Mutations in a minibinder designed against a DUF2190 family protein

The target is a DUF2190 family protein from Sporomusaceae.

Target sequence: MAKEFTFMQDDRSIDYTATADIVVGQVIPLGKICGIALTNIANGATGAVLLEGIGTCPSATGVNWGIGDELFWDDTANKITNVSTSNTHIGYAMNVKATADTTATVLLNY

Starting binder: MSRLKRRVIEWIDANAPGGLMAFYLWLRDNRGVSSMNAVKALSIRELIRYIREYRRDERAKAAQ

Predicted starting complex, target first:
């Protein structure tokens, strides 16, 4: 049987080639998951993008959630939300988020 | 235990209904997790799955 997976690295980040200018801390939809830019990355350049960790993001208001709830990135509003439609999985909630809270803590991707 | 898992457990203790102790007792009674050491041996994915199940059960009890 041919080898289907070749190990390259054991790391929390990947090399990502930007298709637009990216600033450090920017949330990047990668299709089915999100990554976090660890550096500024010029359009066409390659930089490190984080795939796991715990951090804070701007959050939608008017919705609430609790620890363990699945969260999504709204790339139009640049905020996390608990609404999946047209948004990308970003991870799971680590805190209880009240409707008025403008930030929330996320466990990235898992 | 990894640094990330330790942080996840700390967030569970701070944010789950009744904290880590209540979550552990629920795991013992409902999922066969028989000690706190067994809780700490769960993977991060298992911890997230179980916390979601625990919260679902707690919300169902509150609605009765």
């Amino acid at each position: 049987m041919a080898k289907e997976f070749t190990f390259m690295q054991d790391d929390r980040s990947i090399d990502y080639t930007a298709t637009a200018d990216i600033v450090v801390g920017q949330v990047i939809p990668l299709g089915k998951i999100c990554g976090i830019a660890l550096t500024n990355i010029a359009n066409g350049a390659t930089g490190a993008v984080l795939l796991e960790g715990i951090g804070t993001c701007p959050s939608a208001t008017g919705v609430n959630w609790g620890i363990g709830d699945e969260l999504f990135w709204d790339d139009t509003a640049n905020k996390i939300t608990n609404v999946s439609t047209s948004n990308t999985h970003i991870g799971y909630a680590m805190n209880v988020k009240a409707t008025a809270d403008t930030t929330a803590t996320v466990l990235l991707n898992y | 235990m990894s640094r990330l898992k330790r942080r996840v457990i700390e967030w569970i203790d701070a944010n789950a209904p009744g904290g880590l102790m209540a979550f552990y007792l629920w795991l013992r009674d409902n999922r066969g997790v028989s000690s706190m050491n067994a809780v700490k041996a769960l993977s991060i994915r298992e911890l997230i799955r179980y916390i979601r199940e625990y919260r679902r059960d707690e919300r169902a009890k509150a609605a009765q």

All structures and effects on binding reported here come from computation, and none has been measured.

(1) The first mutant combines R7E, R52V and R55E. Binder Arg7 grazes target Ile54, while Arg52 lies against target Gly68 and Tyr92 and hydrogen-bonds to the Gly68 backbone. Binder Arg55 contacts target Gly66 and Ile67, hydrogen-bonds to the Ile67 backbone and forms a salt bridge with Asp69. The predicted outcome, relative to the starting design, is a large loss. No reliable binding geometry emerges. Charge reversal beside Asp69 is a plausible cause, but the mutations cannot be separated.

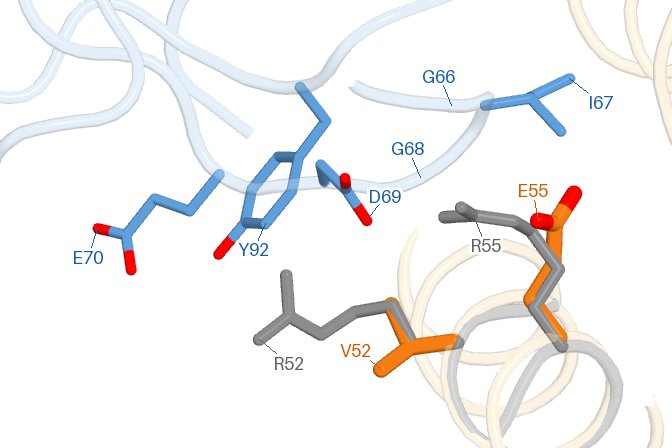
R52V and R55E, superimposed on the earlier pose near target Gly68, Asp69 and Tyr92, with old side chains gray, new ones orange and target residues blue. Dashes in these pictures mark polar contacts in a single prediction; the description keeps to bonds found in a majority of the models.

(2) I51V shortens a helix 4 residue that lightly brushes target Ile67 and Gly68. As a result, much predicted affinity is lost. Val51 rests against Ile67, but binder Arg52 loses its hydrogen bond and its packing with target Gly68 and Tyr92. The smaller side chain may change how the helix sits.

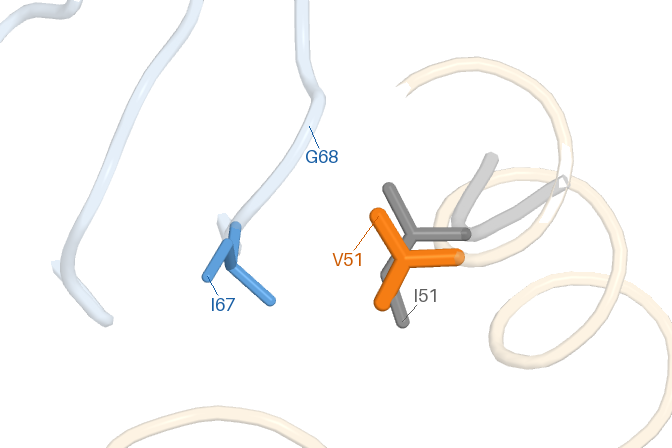
I51V with target Ile67 and Gly68.

(3) I44V trims a helix 4 side chain that rests on target Tyr110. This mutant shows a steep drop in predicted affinity. Its placement on the target is uncertain. Only one carbon is removed, which suggests a need for a close hydrophobic fit here.

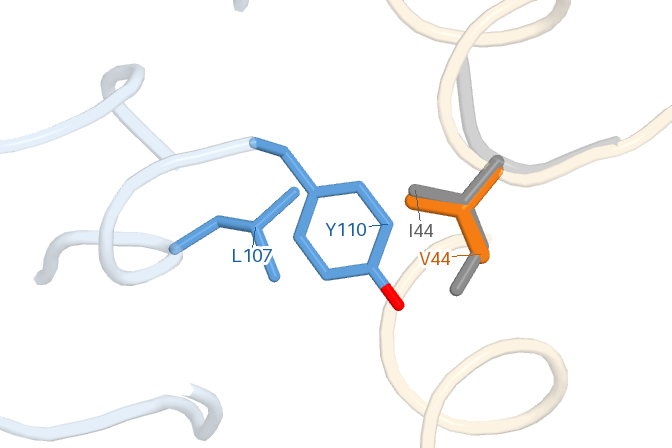
I44V with target Leu107 and Tyr110.

(4) I48A alters the helix 4 residue that sits against Tyr92 and Leu107 in the target's strands. With it introduced, the computed verdict is severe impairment. The complex has no dependable model. Alanine is probably too short to cover these nonpolar side chains.

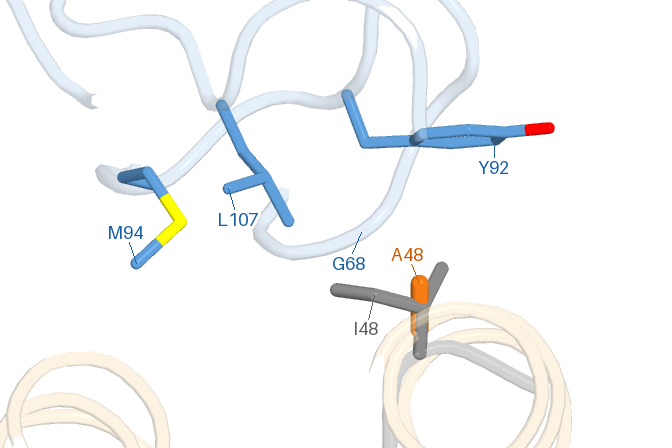
I48A with target Tyr92, Met94 and Leu107.

(5) A16E, I48D and R52L come together. Binder Ala16, in a loop, skims target Ile67; Ile48 meets target Tyr92 and Leu107; and Arg52 engages target Gly68 and Tyr92. So mutated, the binder is expected to bind far less strongly. No clear docking arrangement results. Burying aspartate on a hydrophobic patch is likely costly, and leucine lacks arginine's hydrogen-bonding side chain, but neither effect is isolated.

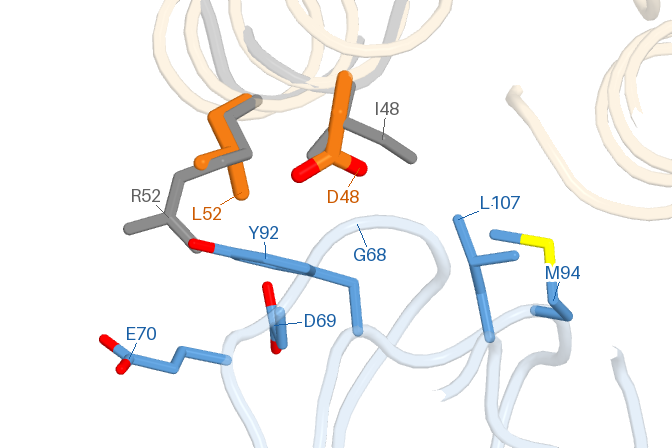
I48D and R52L, overlaid on the earlier pose near target Gly68, Tyr92 and Leu107.

(6) This mutant carries L4F, I12F and I44R. In helix 1, binder Leu4 contacts target Glu52, Gly53, Ile54, Leu107 and Tyr110, and Ile12 contacts target Ile67. Binder Ile44 adjoins Tyr110. Against the running best, still the starting design, the computed outcome is a heavy loss. The binder cannot be placed with confidence. Added bulk and a charge at a nonpolar contact could each contribute.

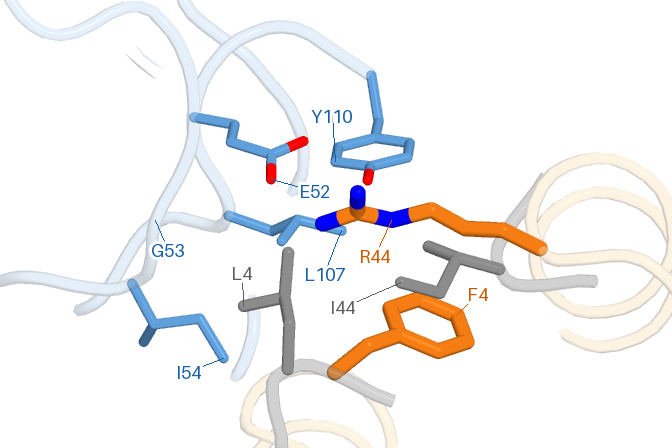
L4F and I44R, overlaid on the earlier pose near target Ile54, Leu107 and Tyr110.

(7) L4F alone replaces the leucine nestled among target Glu52, Gly53, Ile54, Leu107 and Tyr110. Predicted affinity falls as a result. Phe4 keeps all these partners, but binder Val8 loses target Met94 and Leu107. The ring may prop the next helical turn away from the surface. The milder loss suggests that L4F does not account for all of mutant 6's decline.

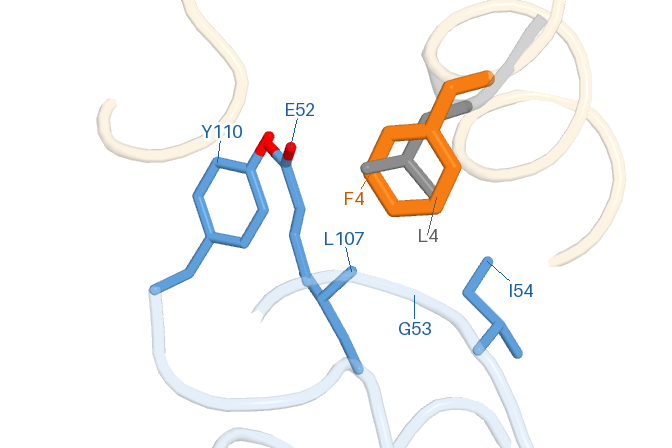
L4F with target Glu52, Gly53, Ile54, Leu107 and Tyr110.

(8) R45L changes a helix 4 arginine lying against target Tyr110. The mutant has lower predicted affinity. Leu45 makes no lasting target contact. Binder Ile48 and Ile51 gain packing with target Gly68 and Ile67, respectively, while binder Arg52 loses target Tyr92. Arginine's length and charge may suit Tyr110, which ends the target sequence.

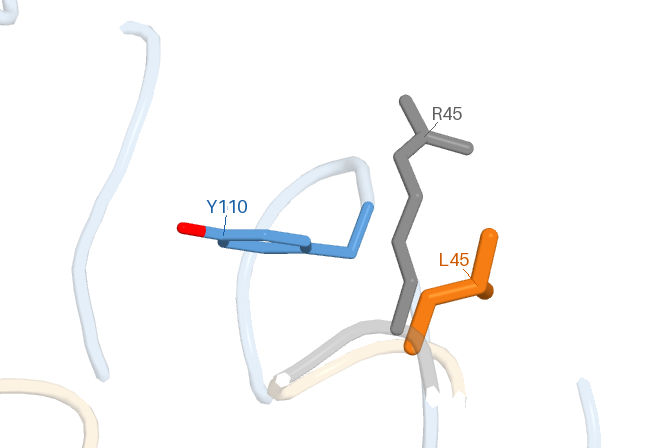
R45L with target Tyr110.

(9) L4Y, N15A and R55T are combined. Binder Leu4 occupies the patch around target Ile54 and Leu107, and Arg55 engages target Gly66, Ile67 and Asp69. Binder Asn15 touches target Ile67 and Asn95 and hydrogen-bonds to the backbone of Met94 and Val96. The predicted verdict is marked impairment. The binding mode is unresolved. Alanine and threonine cannot reproduce the original polar interactions, and tyrosine may crowd position 4, though their shares are unknown.

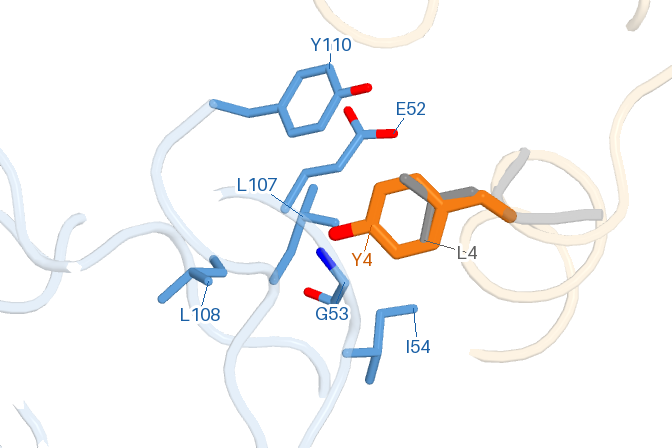
L4Y, superimposed on the earlier pose near target Ile54, Leu107 and Tyr110.

(10) I12L, N15Y and A16I alter binder residues that all border target Ile67, with Asn15 also bonding to the target backbone at Met94 and Val96. This binder is predicted to bind much more weakly. No trustworthy complex is obtained. Loss of the asparagine amide or crowding around Ile67 could be responsible.

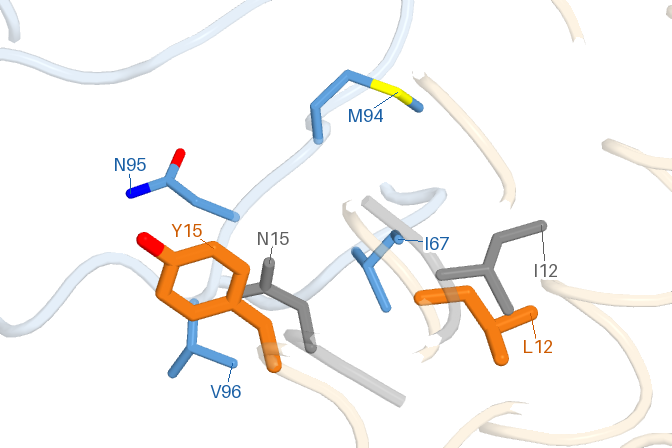
N15Y and I12L, overlaid on the earlier pose near target Ile67, Met94, Asn95 and Val96.

(11) R7L replaces the helix 1 arginine that grazes target Ile54. Compared with the running best, the predicted outcome is a gain. Leu7 also only grazes Ile54, and binder Val8 loses target Met94, so the contacts do not explain the result. R7L is carried forward in the new running best.

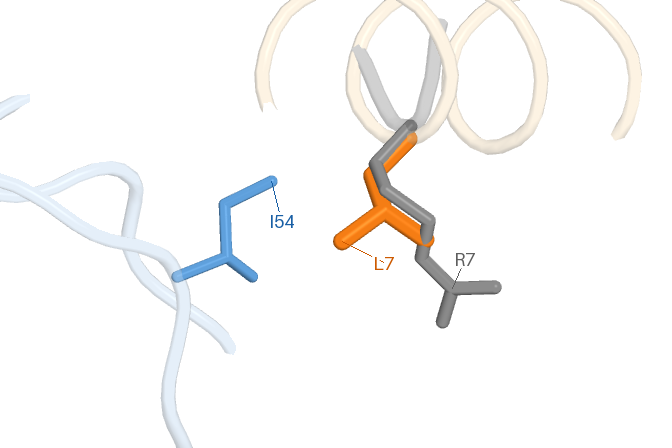
R7L with target Ile54.

(12) W11T changes a helix 1 tryptophan that covers target Met94, Asn95 and Thr105. Computed affinity drops sharply as a result. Thr11 contacts target Ile67 and Met94, and binder Leu7 settles against target Ile54, but binder Asn15 loses its hydrogen bond to Met94. The short side chain may let the helix shift at that bond's expense.

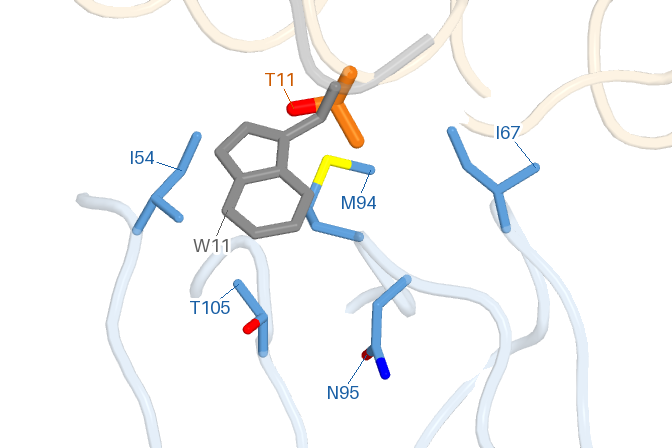
W11T with target Ile67, Met94, Asn95 and Thr105.

(13) I48N puts an amide where binder Ile48 meets target Tyr92 and Leu107. The mutant shows a large loss of predicted affinity. Its position on the target is poorly defined. Together with the alanine result, this suggests that the site needs a sizeable nonpolar side chain.

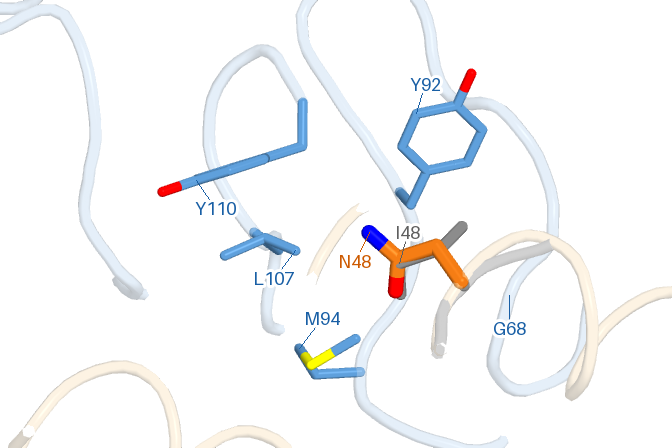
I48N, superimposed on the earlier pose near target Tyr92, Met94 and Leu107.

(14) N15I, R52F and R55F are made together. Binder Asn15 bonds to the target backbone at Met94 and Val96, Arg52 lies against target Gly68 and Tyr92, and Arg55 pairs with target Asp69 and the Ile67 backbone. The computed verdict is severe impairment. No convincing bound arrangement appears. Nonpolar side chains cannot replace these hydrogen bonds or the salt bridge, a likely explanation for the set as a whole.

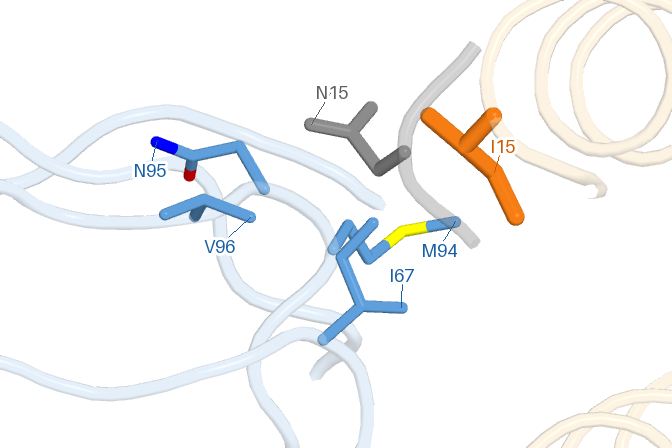
N15I with target Ile67, Met94, Asn95 and Val96.

(15) W11R replaces the tryptophan spread over target Met94, Asn95 and Thr105. With this mutation, the binder is expected to bind more strongly. Arg11 lies along Met94 and hydrogen-bonds to its backbone, while binder Asn15 gains packing with target Val96. Unlike threonine, arginine offers a long aliphatic stem ending in a hydrogen-bond donor, which appears to suit this target loop. W11R joins R7L in the running best.

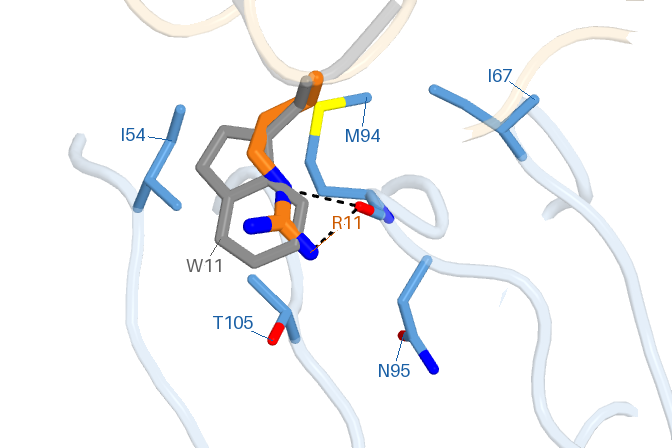
W11R with target Met94, Asn95 and Thr105.

(16) I9L alters a helix 1 residue with no persistent target contact. Relative to the running best, the predicted outcome is a large loss. The mutant cannot be reliably positioned. Interface contacts offer no explanation, though the binder's own helix packing may be disturbed.

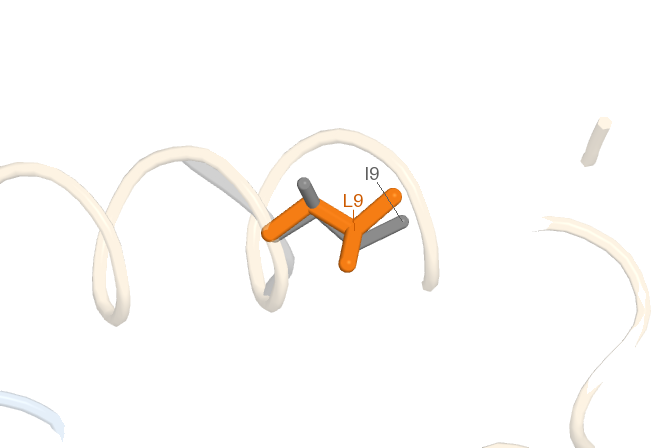
I9L, overlaid on the earlier pose, with no target residue near enough to draw.

(17) This mutant combines L7Q, A38E and I51L. Binder Leu7 skims target Ile54, Ala38 in helix 3 has no regular target partner, and Ile51 brushes target Ile67 and Gly68. As a result of these mutations, predicted affinity rises. Gln7 still only skims Ile54 and Glu38 makes no steady contact, but Leu51 sits firmly against Ile67 and Gly68. Binder Arg11 gains target Thr105, while binder Ile12 loses Ile67 and Asn15 loses its packing with target Val96. Leucine's fit is a plausible contributor, although no mutant isolates it. All three mutations enter the running best.

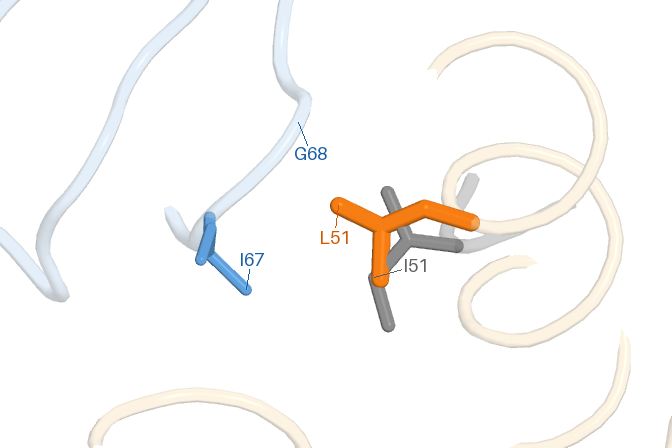
I51L with target Ile67 and Gly68.

(18) V8I enlarges a helix 1 residue that rests on target Met94 and Leu107. Predicted affinity is about level with the running best. Ile8 keeps the same partners, so the extra carbon seems tolerated without benefit. Val8 is retained.

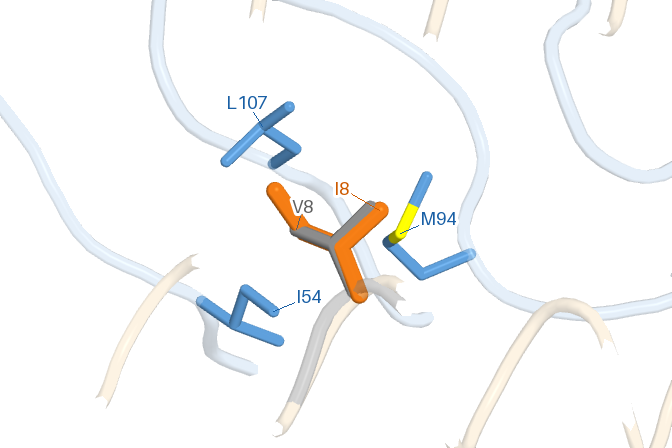
V8I with target Ile54, Met94 and Leu107.

The best design overall is mutant 17, which differs from the start by R7Q, W11R, A38E and I51L. It is predicted to bind far better than the starting design, with a confidently modelled interface.

Final binder: MSRLKRQVIERIDANAPGGLMAFYLWLRDNRGVSSMNEVKALSIRELIRYLREYRRDERAKAAQ

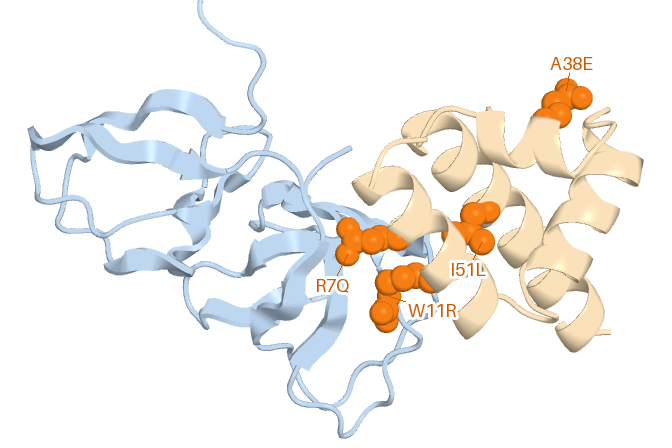
The final complex, with the target pale blue, the binder pale orange and side chains that differ from the start as orange spheres.

The predictions favor a binder that covers the target's nonpolar patch around Ile54, Tyr92, Met94, Leu107 and Tyr110 with closely fitted aliphatic side chains from helices 1 and 4. On the binder, that means leucine rather than an aromatic at position 4, valine or isoleucine at 8, and isoleucine at 44 and 48. Leucine at 51 covers target Ile67 and Gly68, though its own contribution is uncertain.

Around this patch, the predictions favor polar side chains that reach the target's backbone: binder Arg11 to Met94, Asn15 to Met94 and Val96, Arg45 to Tyr110, Arg52 to Gly68, and Arg55 to Ile67, with a salt bridge to Asp69. Support for Asn15, Arg52 and Arg55 rests on their modelled contacts and on combined mutations. Peripheral binder position 7 carries leucine or glutamine in the improved designs. The predictions argue against shrinking binder positions 11, 44, 48 or 51, making 48 polar, exchanging the hydrogen-bonding residues for hydrophobic ones, and assuming that a residue outside the interface, such as binder Ile9, is free to change.